# Design review of a nanobody against a Larkinella YCII-related protein

The starting design is a 119-residue nanobody (VHH) modelled against a YCII-related domain-containing protein from Larkinella.

Target sequence: MPTDFLVLFREPDGRTEPHDPVFAQQHQQHWQEWFSKYGQLGKLAGGQALTLEGRVLRRAEEPAEPGPHRVGTEIVGGYLLLKATDLEEATAIIRECPIFEAGGYAEIRPVMSRGNQ

Starting nanobody: QVQLQESGGGLVQAGGSLRLSCAASGSTSNIVAMGWYRQAPGKLRELVAAISDGGSTKYADSVKGRFTISRDNAKNTVYLQMNSLKAEDTAVYYCNAKARQWLYYVDYWGQGTQVTVSS

Here is the predicted structure of the unmutated complex.
């Protein structure tokens, strides 16, 4: 049975910087190809990019800090739910994705399922 | 989808000034940068000026000190103030908006506005 994997796409905070339009077009094309390939193979179960607005709550009784949460300049920019037989396959699928072209990277975590089925 | 409408082009004598405007409409919430490119006959389209959502600006060396880009975020409009115009500034000027989709950027382009600098 396929297992669910959460993929966190982590990015330097470069969303505010201009990008070369030729690079941007090629990068978009590479994402479209990757989505098409793995969508047709049934490996993509959902995912969204996140906005730059957010809140960080560190204690329930304290005011929220404006977010997103940052580690240095790095943020979580989006997530994906991936279907794979194991972590090795999930890693191989993500190794092909374009996140690395723009200085981002991916964290791949198996999702704990109810009953470990 | 983002639509961009330029205005303010025209014929001007060398040493003169023009102010270009570009208004963005449609799905504008994800625009992260706007700017101006230009293309003269027989040349490649080149960046003139850009301004990011955070206010950072970038200029081509050939226009630095003469052109100023500014942005009205409430109206999704950018302006290019062009001073001390030279014949070599003659080109079609295109507005550009860069929008975030998924984890990549999409460029939108205006139709272009002609700027002609006569000597």
């Amino acid at each position: 049975m396929p297992t669910d994997f959460l993929v966190l796409f982590r990015e330097p905070d470069g969303r505010t910087e201009p990008h070369d339009p030729v690079f941007a077009q090629q990068h978009q094309q590479h994402w479209q190809e990757w989505f098409s390939k793995y969508g047709q193979l049934g490996k993509l179960a959902g995912g969204q990019a996140l906005t730059l607005e957010g809140r960080v709550l560190r204690r329930a009784e304290e005011p929220a800090e404006p977010g997103p949460h940052r580690v240095g300049t790095e943020i979580v920019g989006g997530y994906l739910l991936l279907k794979a037989t194991d972590l090795e396959e999930a890693t191989a699928i993500i190794r092909e994705c374009p996140i690395f072209e723009a200085g981002g990277y991916a964290e791949i975590r198996p999702v704990m399922s109810r009953g470990n089925q | 989808q983002v639509q961009l409408q330029e205005s303010g082009g025209g014929l001007v004598q060398a040493g003169g000034s023009l102010r270009l405007s570009c208004a963005a409409s449609g799905s504008t919430s994800n625009i992260v940068a706007m700017g101006w490119y230009r293309q003269a006959p027989g040349k490649l389209r080149e960046l003139v000026a850009a301004i990011s959502d955070g206010g950072s600006t970038k200029y081509a060396d050939s226009v630095k000190g003469r052109f100023t880009i500014s942005r009205d975020n409430a109206k999704n409009t950018v302006y290019l103030q062009m001073n001390s115009l030279k014949a070599e500034d003659t080109a079609v000027y295109y507005c550009n908006a860069k929008a975030r989709q998924w984890l990549y950027y999409v460029d939108y382009w205006g139709q272009g506005t002609q700027v002609t600098v006569s000597s």

Structures and effects on binding are all computed here, and none is measured in an experiment. Residues are numbered sequentially along each chain, not by an antibody scheme.

The nanobody sits on the target mainly through CDR3. Its W102 and L103 fill a largely hydrophobic pocket between the target's strands (F9, A49, G77) and helices (W31, F35, I99), while its Y104 lies along the helix at H27, Q28 and W31. Binder R100 forms a salt bridge with target E11. Binder K98 and Y105 rest against a target loop, both at H19 and Y105 also at R15.

Each variant is made from the best design so far and compared with it, and its edits carry forward only if it comes out ahead.

1. D107Y outperforms the starting design in silico. The CDR3 aspartate has no lasting contact, whereas the tyrosine hydrogen-bonds to the backbone of target H19 and lies against D20, P21 and A24. The gain probably comes from a ring that covers this surface, perhaps helped by removing a negative charge near target D20. The edit is kept.

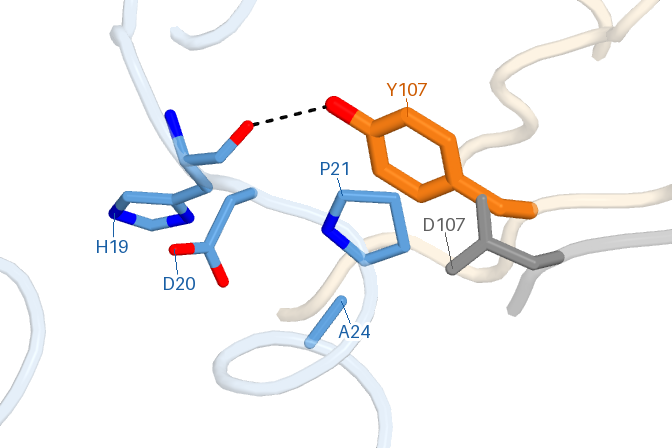
D107Y beside target H19, D20, P21 and A24, with the old side chain in gray, the new one in orange and target residues in blue. The close-ups each come from a single predicted structure, whose polar contacts are dashed; some don't hold up in repeat predictions, and the text doesn't count them.

2. K98L+W102M+Y105F is predicted to weaken binding sharply, and the variant has no reliable placement on the target. In the best design so far, K98 hydrogen-bonds to the backbone of target G14 and E17, which leucine's side chain cannot do. Methionine gives up the broad ring that W102 sets against target F9, W31 and F35, and phenylalanine removes the hydroxyl from Y105, next to target G14. Any of these CDR3 changes could be responsible.

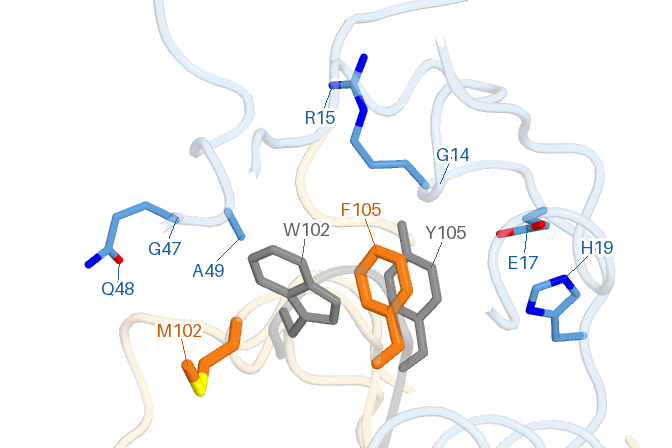
W102M and Y105F, overlaid on the earlier pose, with target G14, R15, E17, H19 and G47 to A49.

3. L103I+V106Y+Y107M comes out far behind in the prediction, with its docking left uncertain. L103 sits among target F9, W31, A49, G77 and I99, where isoleucine's branch near the backbone may fit poorly. V106 only grazes target Q28, so a tyrosine there adds bulk at the margin, and methionine removes the ring that Y107 lays over target H19 to A24. The effects cannot be separated.

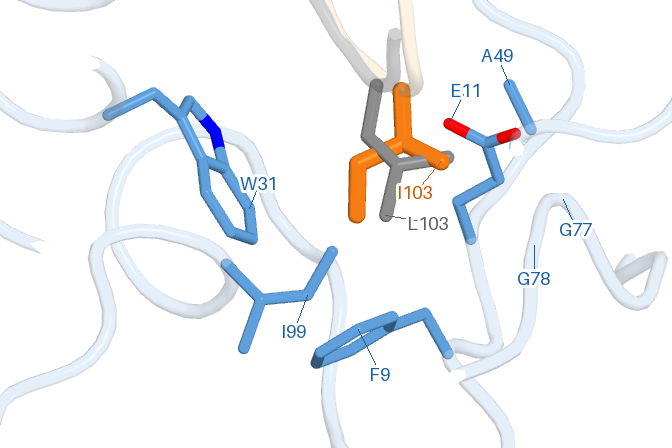
L103I among target F9, E11, W31, A49, G77, G78 and I99.

4. R100S underperforms heavily in silico. Serine is too short to reach target E11 and has no charge to pair with it, and the model no longer settles on a binding position. As this edit stands alone, it shows that the prediction depends on the arginine, most likely through its salt bridge at the edge of the pocket.

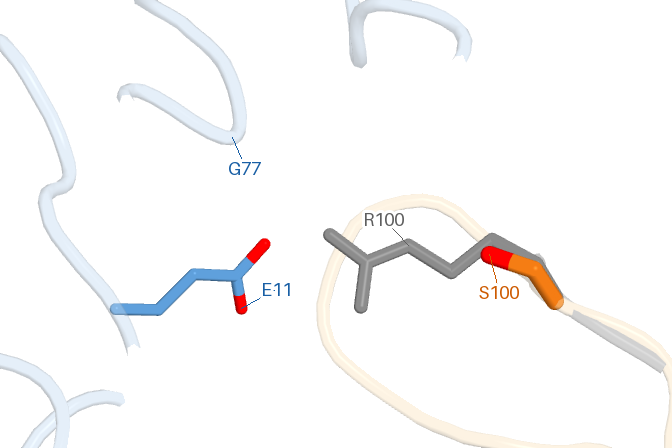
R100S, overlaid on the earlier pose, near target E11 and G77.

5. Y107W falls far behind in the prediction and yields no dependable complex. Tryptophan is still aromatic, but it is wider than tyrosine and places its hydrogen-bond donor differently. Lost contacts alone are an incomplete explanation, since the starting design docks with an aspartate that makes none. The larger ring may simply not fit beside target H19, D20 and P21.

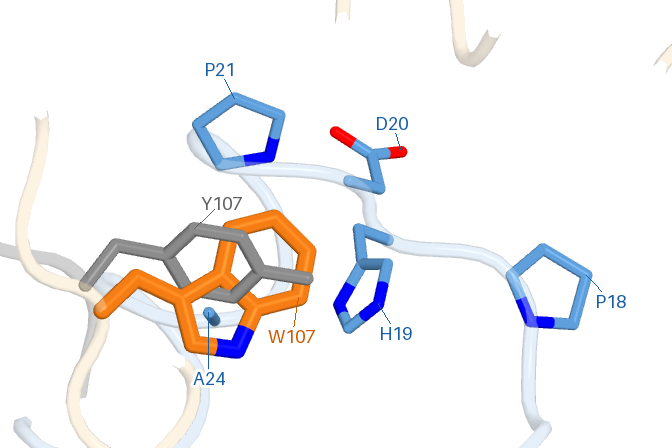
Y107W beside target P18, H19, D20, P21 and A24.

6. With L103F+Y104R+Y105S, predicted binding is much weaker and the pose is unresolved. Phenylalanine asks for more room than leucine takes between target F9 and W31. Arginine replaces the Y104 ring on the target helix with a flexible, charged chain, and serine probably falls short of Y105's contact with target G14. Three neighboring CDR3 residues change together, so none can be singled out.

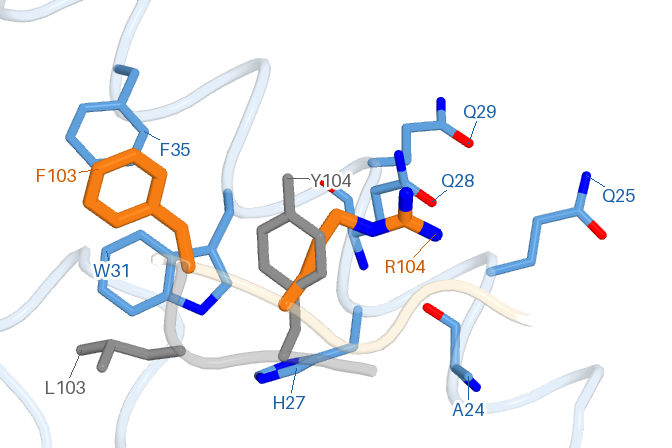
L103F and Y104R, overlaid on the earlier pose, with target A24, H27, Q28, W31 and F35.

7. V32D+Y104I+Y105F strongly underperforms in silico, with no trustworthy docking. V32 in CDR1 touches target R15, and an aspartate might pair with that arginine, but any such benefit fails to rescue the variant. Isoleucine lacks the flat face that Y104 presents to target H27, Q28 and W31, which is one plausible cost. Y105F again appears only alongside other edits, so its own effect is unknown.

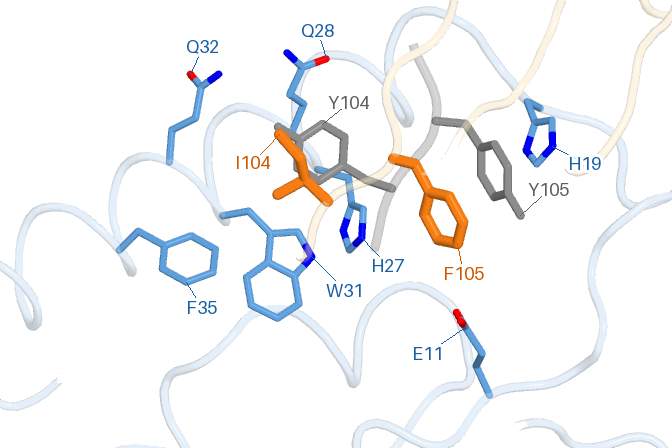
Y104I and Y105F with target E11, H19, H27, Q28, W31, Q32 and F35.

8. L103K is predicted to weaken binding greatly, and the model cannot place the variant with confidence. The leucine is enclosed by target F9, W31, A49, G77 and I99. Lysine would bring a charge into these mostly nonpolar surroundings, and the cost of stripping away its water is a likely cause, even with target E11 nearby.

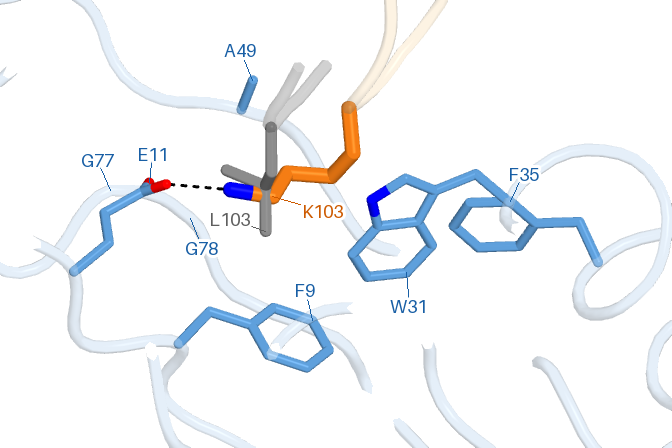
L103K among target F9, E11, W31, F35, A49, G77 and G78.

9. R100A+L103Y+Y107R comes out a long way behind in the prediction, again without a settled pose. Alanine removes the salt bridge to target E11, a loss that variant 4 suggests could be enough by itself. Tyrosine also brings a larger, more polar group into the leucine's pocket, and arginine gives up the ring against target P21 and A24.

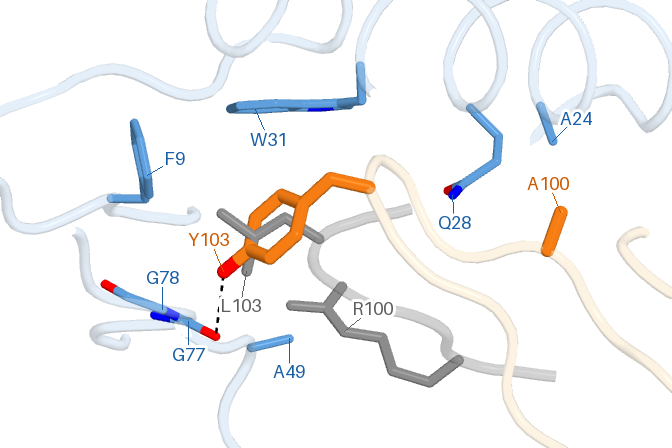
L103Y and R100A with target F9, A24, Q28, W31, A49, G77 and G78.

10. S56R+V106L outperforms the best design so far in silico. In CDR2, S56 has no persistent contact, while R56 forms a salt bridge with target D13 despite lying near the like charges of target R15 and R70. L106 only brushes target Q28, as valine does. The contacts also shift elsewhere: framework Y37 now touches target H19 and hydrogen-bonds to its backbone, framework L47 meets target P18, and binder Y107 and W109 leave target P21. The salt bridge is a plausible source of the gain, though neither edit is tested alone. Both are kept.

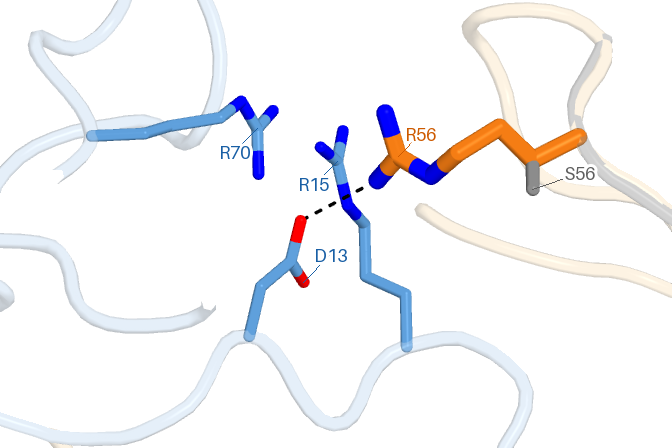
S56R near target D13, R15 and R70, with the earlier binder overlaid on the new pose.

11. For W102M+Y104H, the prediction is much weaker binding and no clear placement. W102 spans target F9, W31, F35, Q48, A49 and L80, a surface that a slim methionine is unlikely to cover. Histidine keeps a ring at binder position 104, but offers target Q28 and W31 a smaller, more polar one. W102M also appears in variant 2, which casts suspicion on it without isolating it.

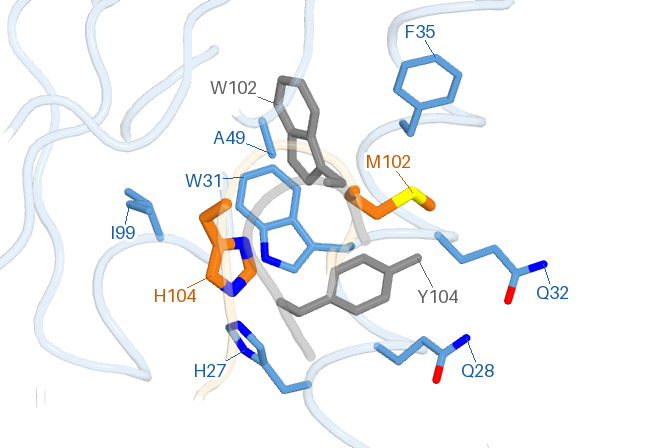
W102M and Y104H with target H27, Q28, W31, Q32, F35, A49 and I99.

12. L103S+Y105L underperforms by a wide margin in silico, and its position on the target is uncertain. Serine would leave much of the space between target F9, W31, A49 and G77 empty, with a hydroxyl in place of hydrocarbon. Leucine removes the Y105 ring from target G14 and R15. The pocket seems the likelier problem, given the sensitivity seen with L103K.

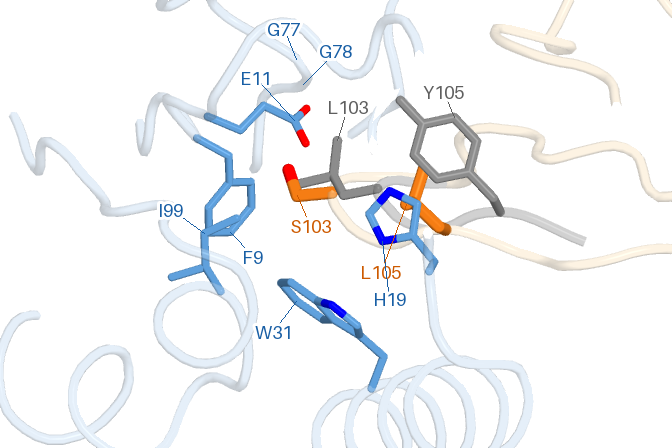
L103S and Y105L with target F9, E11, H19, W31, G77, G78 and I99.

13. V32L+Y104N+Y107M is predicted to weaken binding severely, leaving no credible pose. Leucine adds bulk where V32 already touches target R15 and L52. The other edits each remove a tyrosine, one from target Q28 and W31 and one from target H19 and A24. Losing that ring surface may be the main cost, although crowding at CDR1 is also possible.

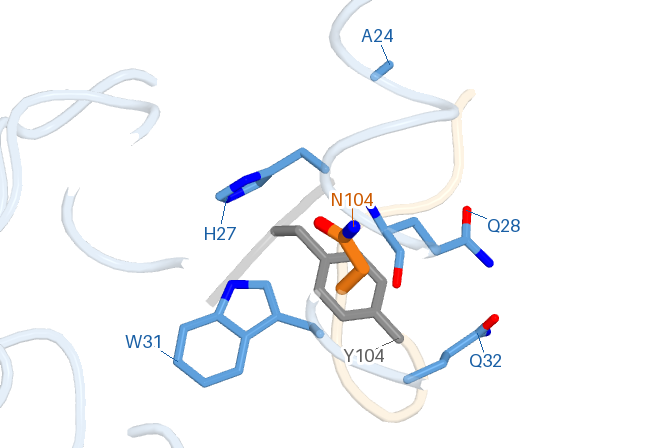
Y104N, overlaid on the earlier pose, beside target A24, H27, Q28, W31 and Q32.

14. R100Y+Y107R trails far behind in the prediction and does not dock reliably. The edits exchange an arginine and a tyrosine within CDR3, preserving the net charge. Target E11 nonetheless loses its salt-bridge partner, and target H19 and A24 lose their ring, which suggests that the position of the charge matters more than the total.

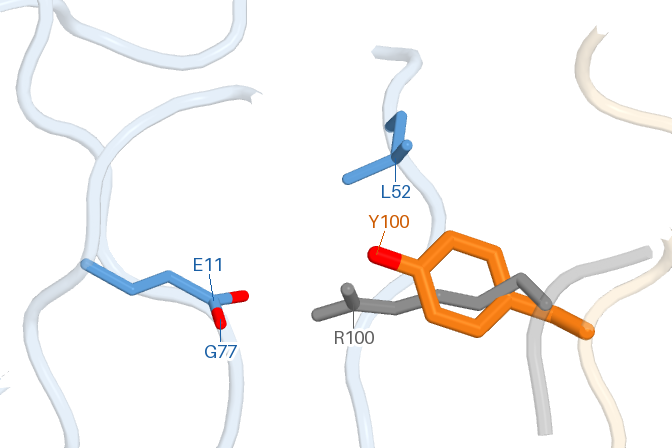
R100Y, overlaid on the earlier pose, near target E11, L52 and G77.

15. R56E+W102Y heavily underperforms in silico, although the variant still has a modelled pose. Glutamate turns the salt bridge with target D13 into a pairing of like charges. Y102 keeps contact with target W31, F35, Q48 and A49 and gains a hydrogen bond to the backbone of Y79, but no longer reaches F9 or L80. Repulsion, a less well filled pocket or both could explain the drop.

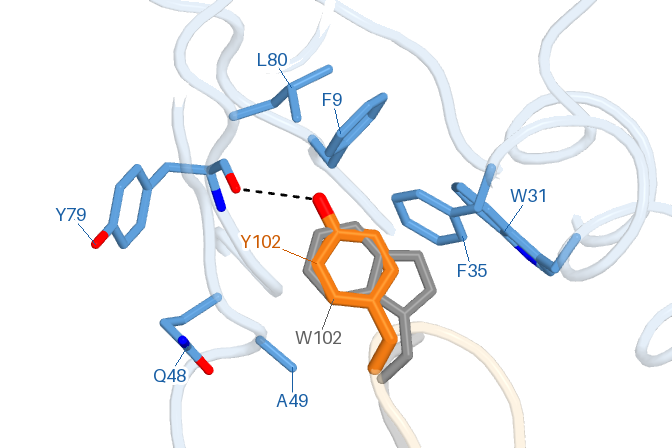
W102Y among target F9, W31, F35, Q48, A49, Y79 and L80.

16. S29F+S52A+K58R is predicted to strengthen binding. In CDR2, R58 keeps the lysine's salt bridge with target E17 and its contact with T16, and also reaches P18. A52 lies against target R15 as the serine does, and binder A33 now touches R15 too. Position 29 in CDR1 has no stable contact before or after, so the contacts suggest no role for the phenylalanine. A closer fit along the target loop is a reasonable inference, with no single edit shown to be responsible. All three are kept.

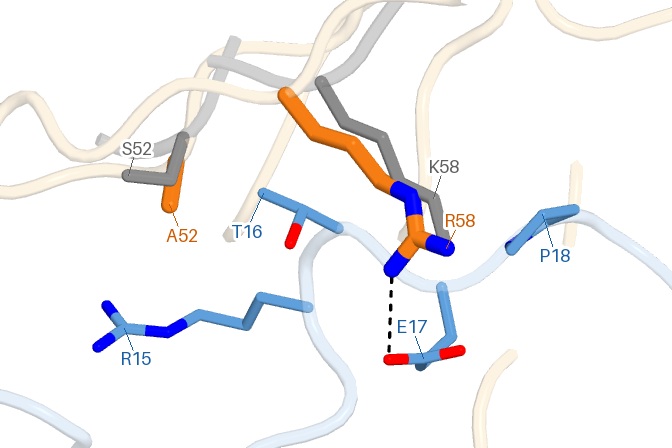
K58R and S52A along target R15, T16, E17 and P18.

17. Y105K+Y107F comes out far behind in the prediction, with no convincing placement. Lysine replaces the ring beside target G14 and may bring a positive charge near target R15. Phenylalanine keeps the ring that meets target H19 and A24, losing only the hydroxyl. The charge may be the greater disturbance, but this pair does not show whether the hydroxyl is dispensable.

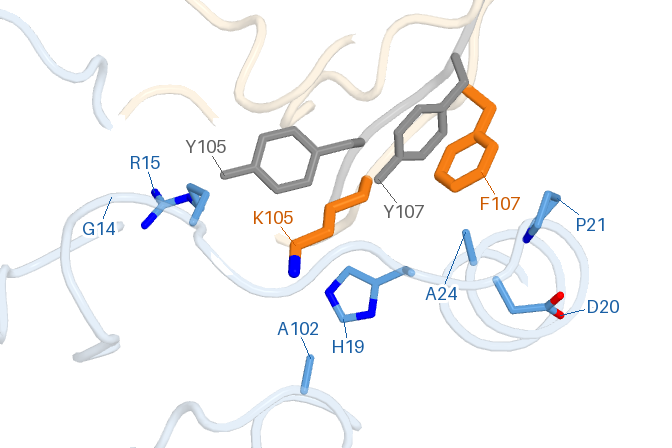
Y107F and Y105K with target G14, R15, H19, D20, P21, A24 and A102.

The best design overall is variant 16, which carries S29F+S52A+S56R+K58R+V106L+D107Y. It far outperforms the starting design in silico, and its interface is modelled with confidence.

Final nanobody: QVQLQESGGGLVQAGGSLRLSCAASGSTFNIVAMGWYRQAPGKLRELVAAIADGGRTRYADSVKGRFTISRDNAKNTVYLQMNSLKAEDTAVYYCNAKARQWLYYLYYWGQGTQVTVSS

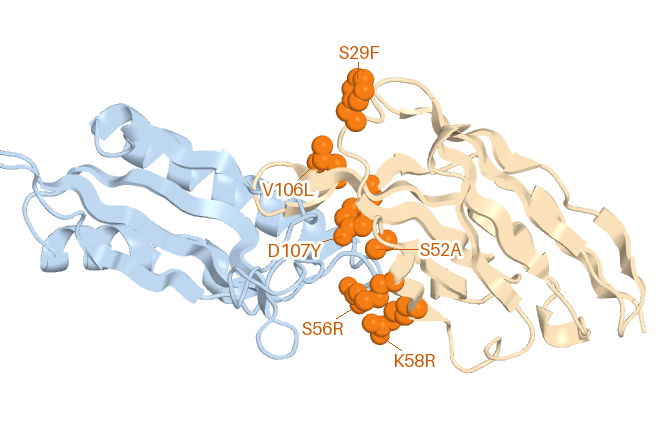
The final complex, with the target in pale blue, the binder in pale orange and side chains that differ from the start as orange spheres.

The predictions favor a binder that fills the target's hydrophobic pocket and pairs with the charges around it. The pocket at target F9, W31, F35 and A49 is best served by tryptophan at binder position 102 and leucine at 103, with tyrosine at 104 against the neighboring helix. Arginine at binder 100 pairs with target E11 and, in the final model, also hydrogen-bonds to the backbone of G77. Every variant that changes one of these positions falls far behind, though only R100S and L103K isolate the effect.

The gains in the prediction arise along the target stretch from D13 to A24. Here the favored design has arginine at binder 56 for target D13, arginine at 58 for E17, and tyrosine at 107 against H19 and A24. Binder K98 and Y37 hydrogen-bond to the loop's backbone and Y105 rests at target G14, while target R15 is met by small side chains at binder 32, 33 and 52 and a salt bridge from D53.

The predictions argue most directly against losing the arginine at binder 100, placing a positive charge at 103 or widening the ring at 107 to tryptophan. With less certainty, they also argue against an acid facing target D13 and against replacing the CDR3 aromatics with smaller or charged side chains.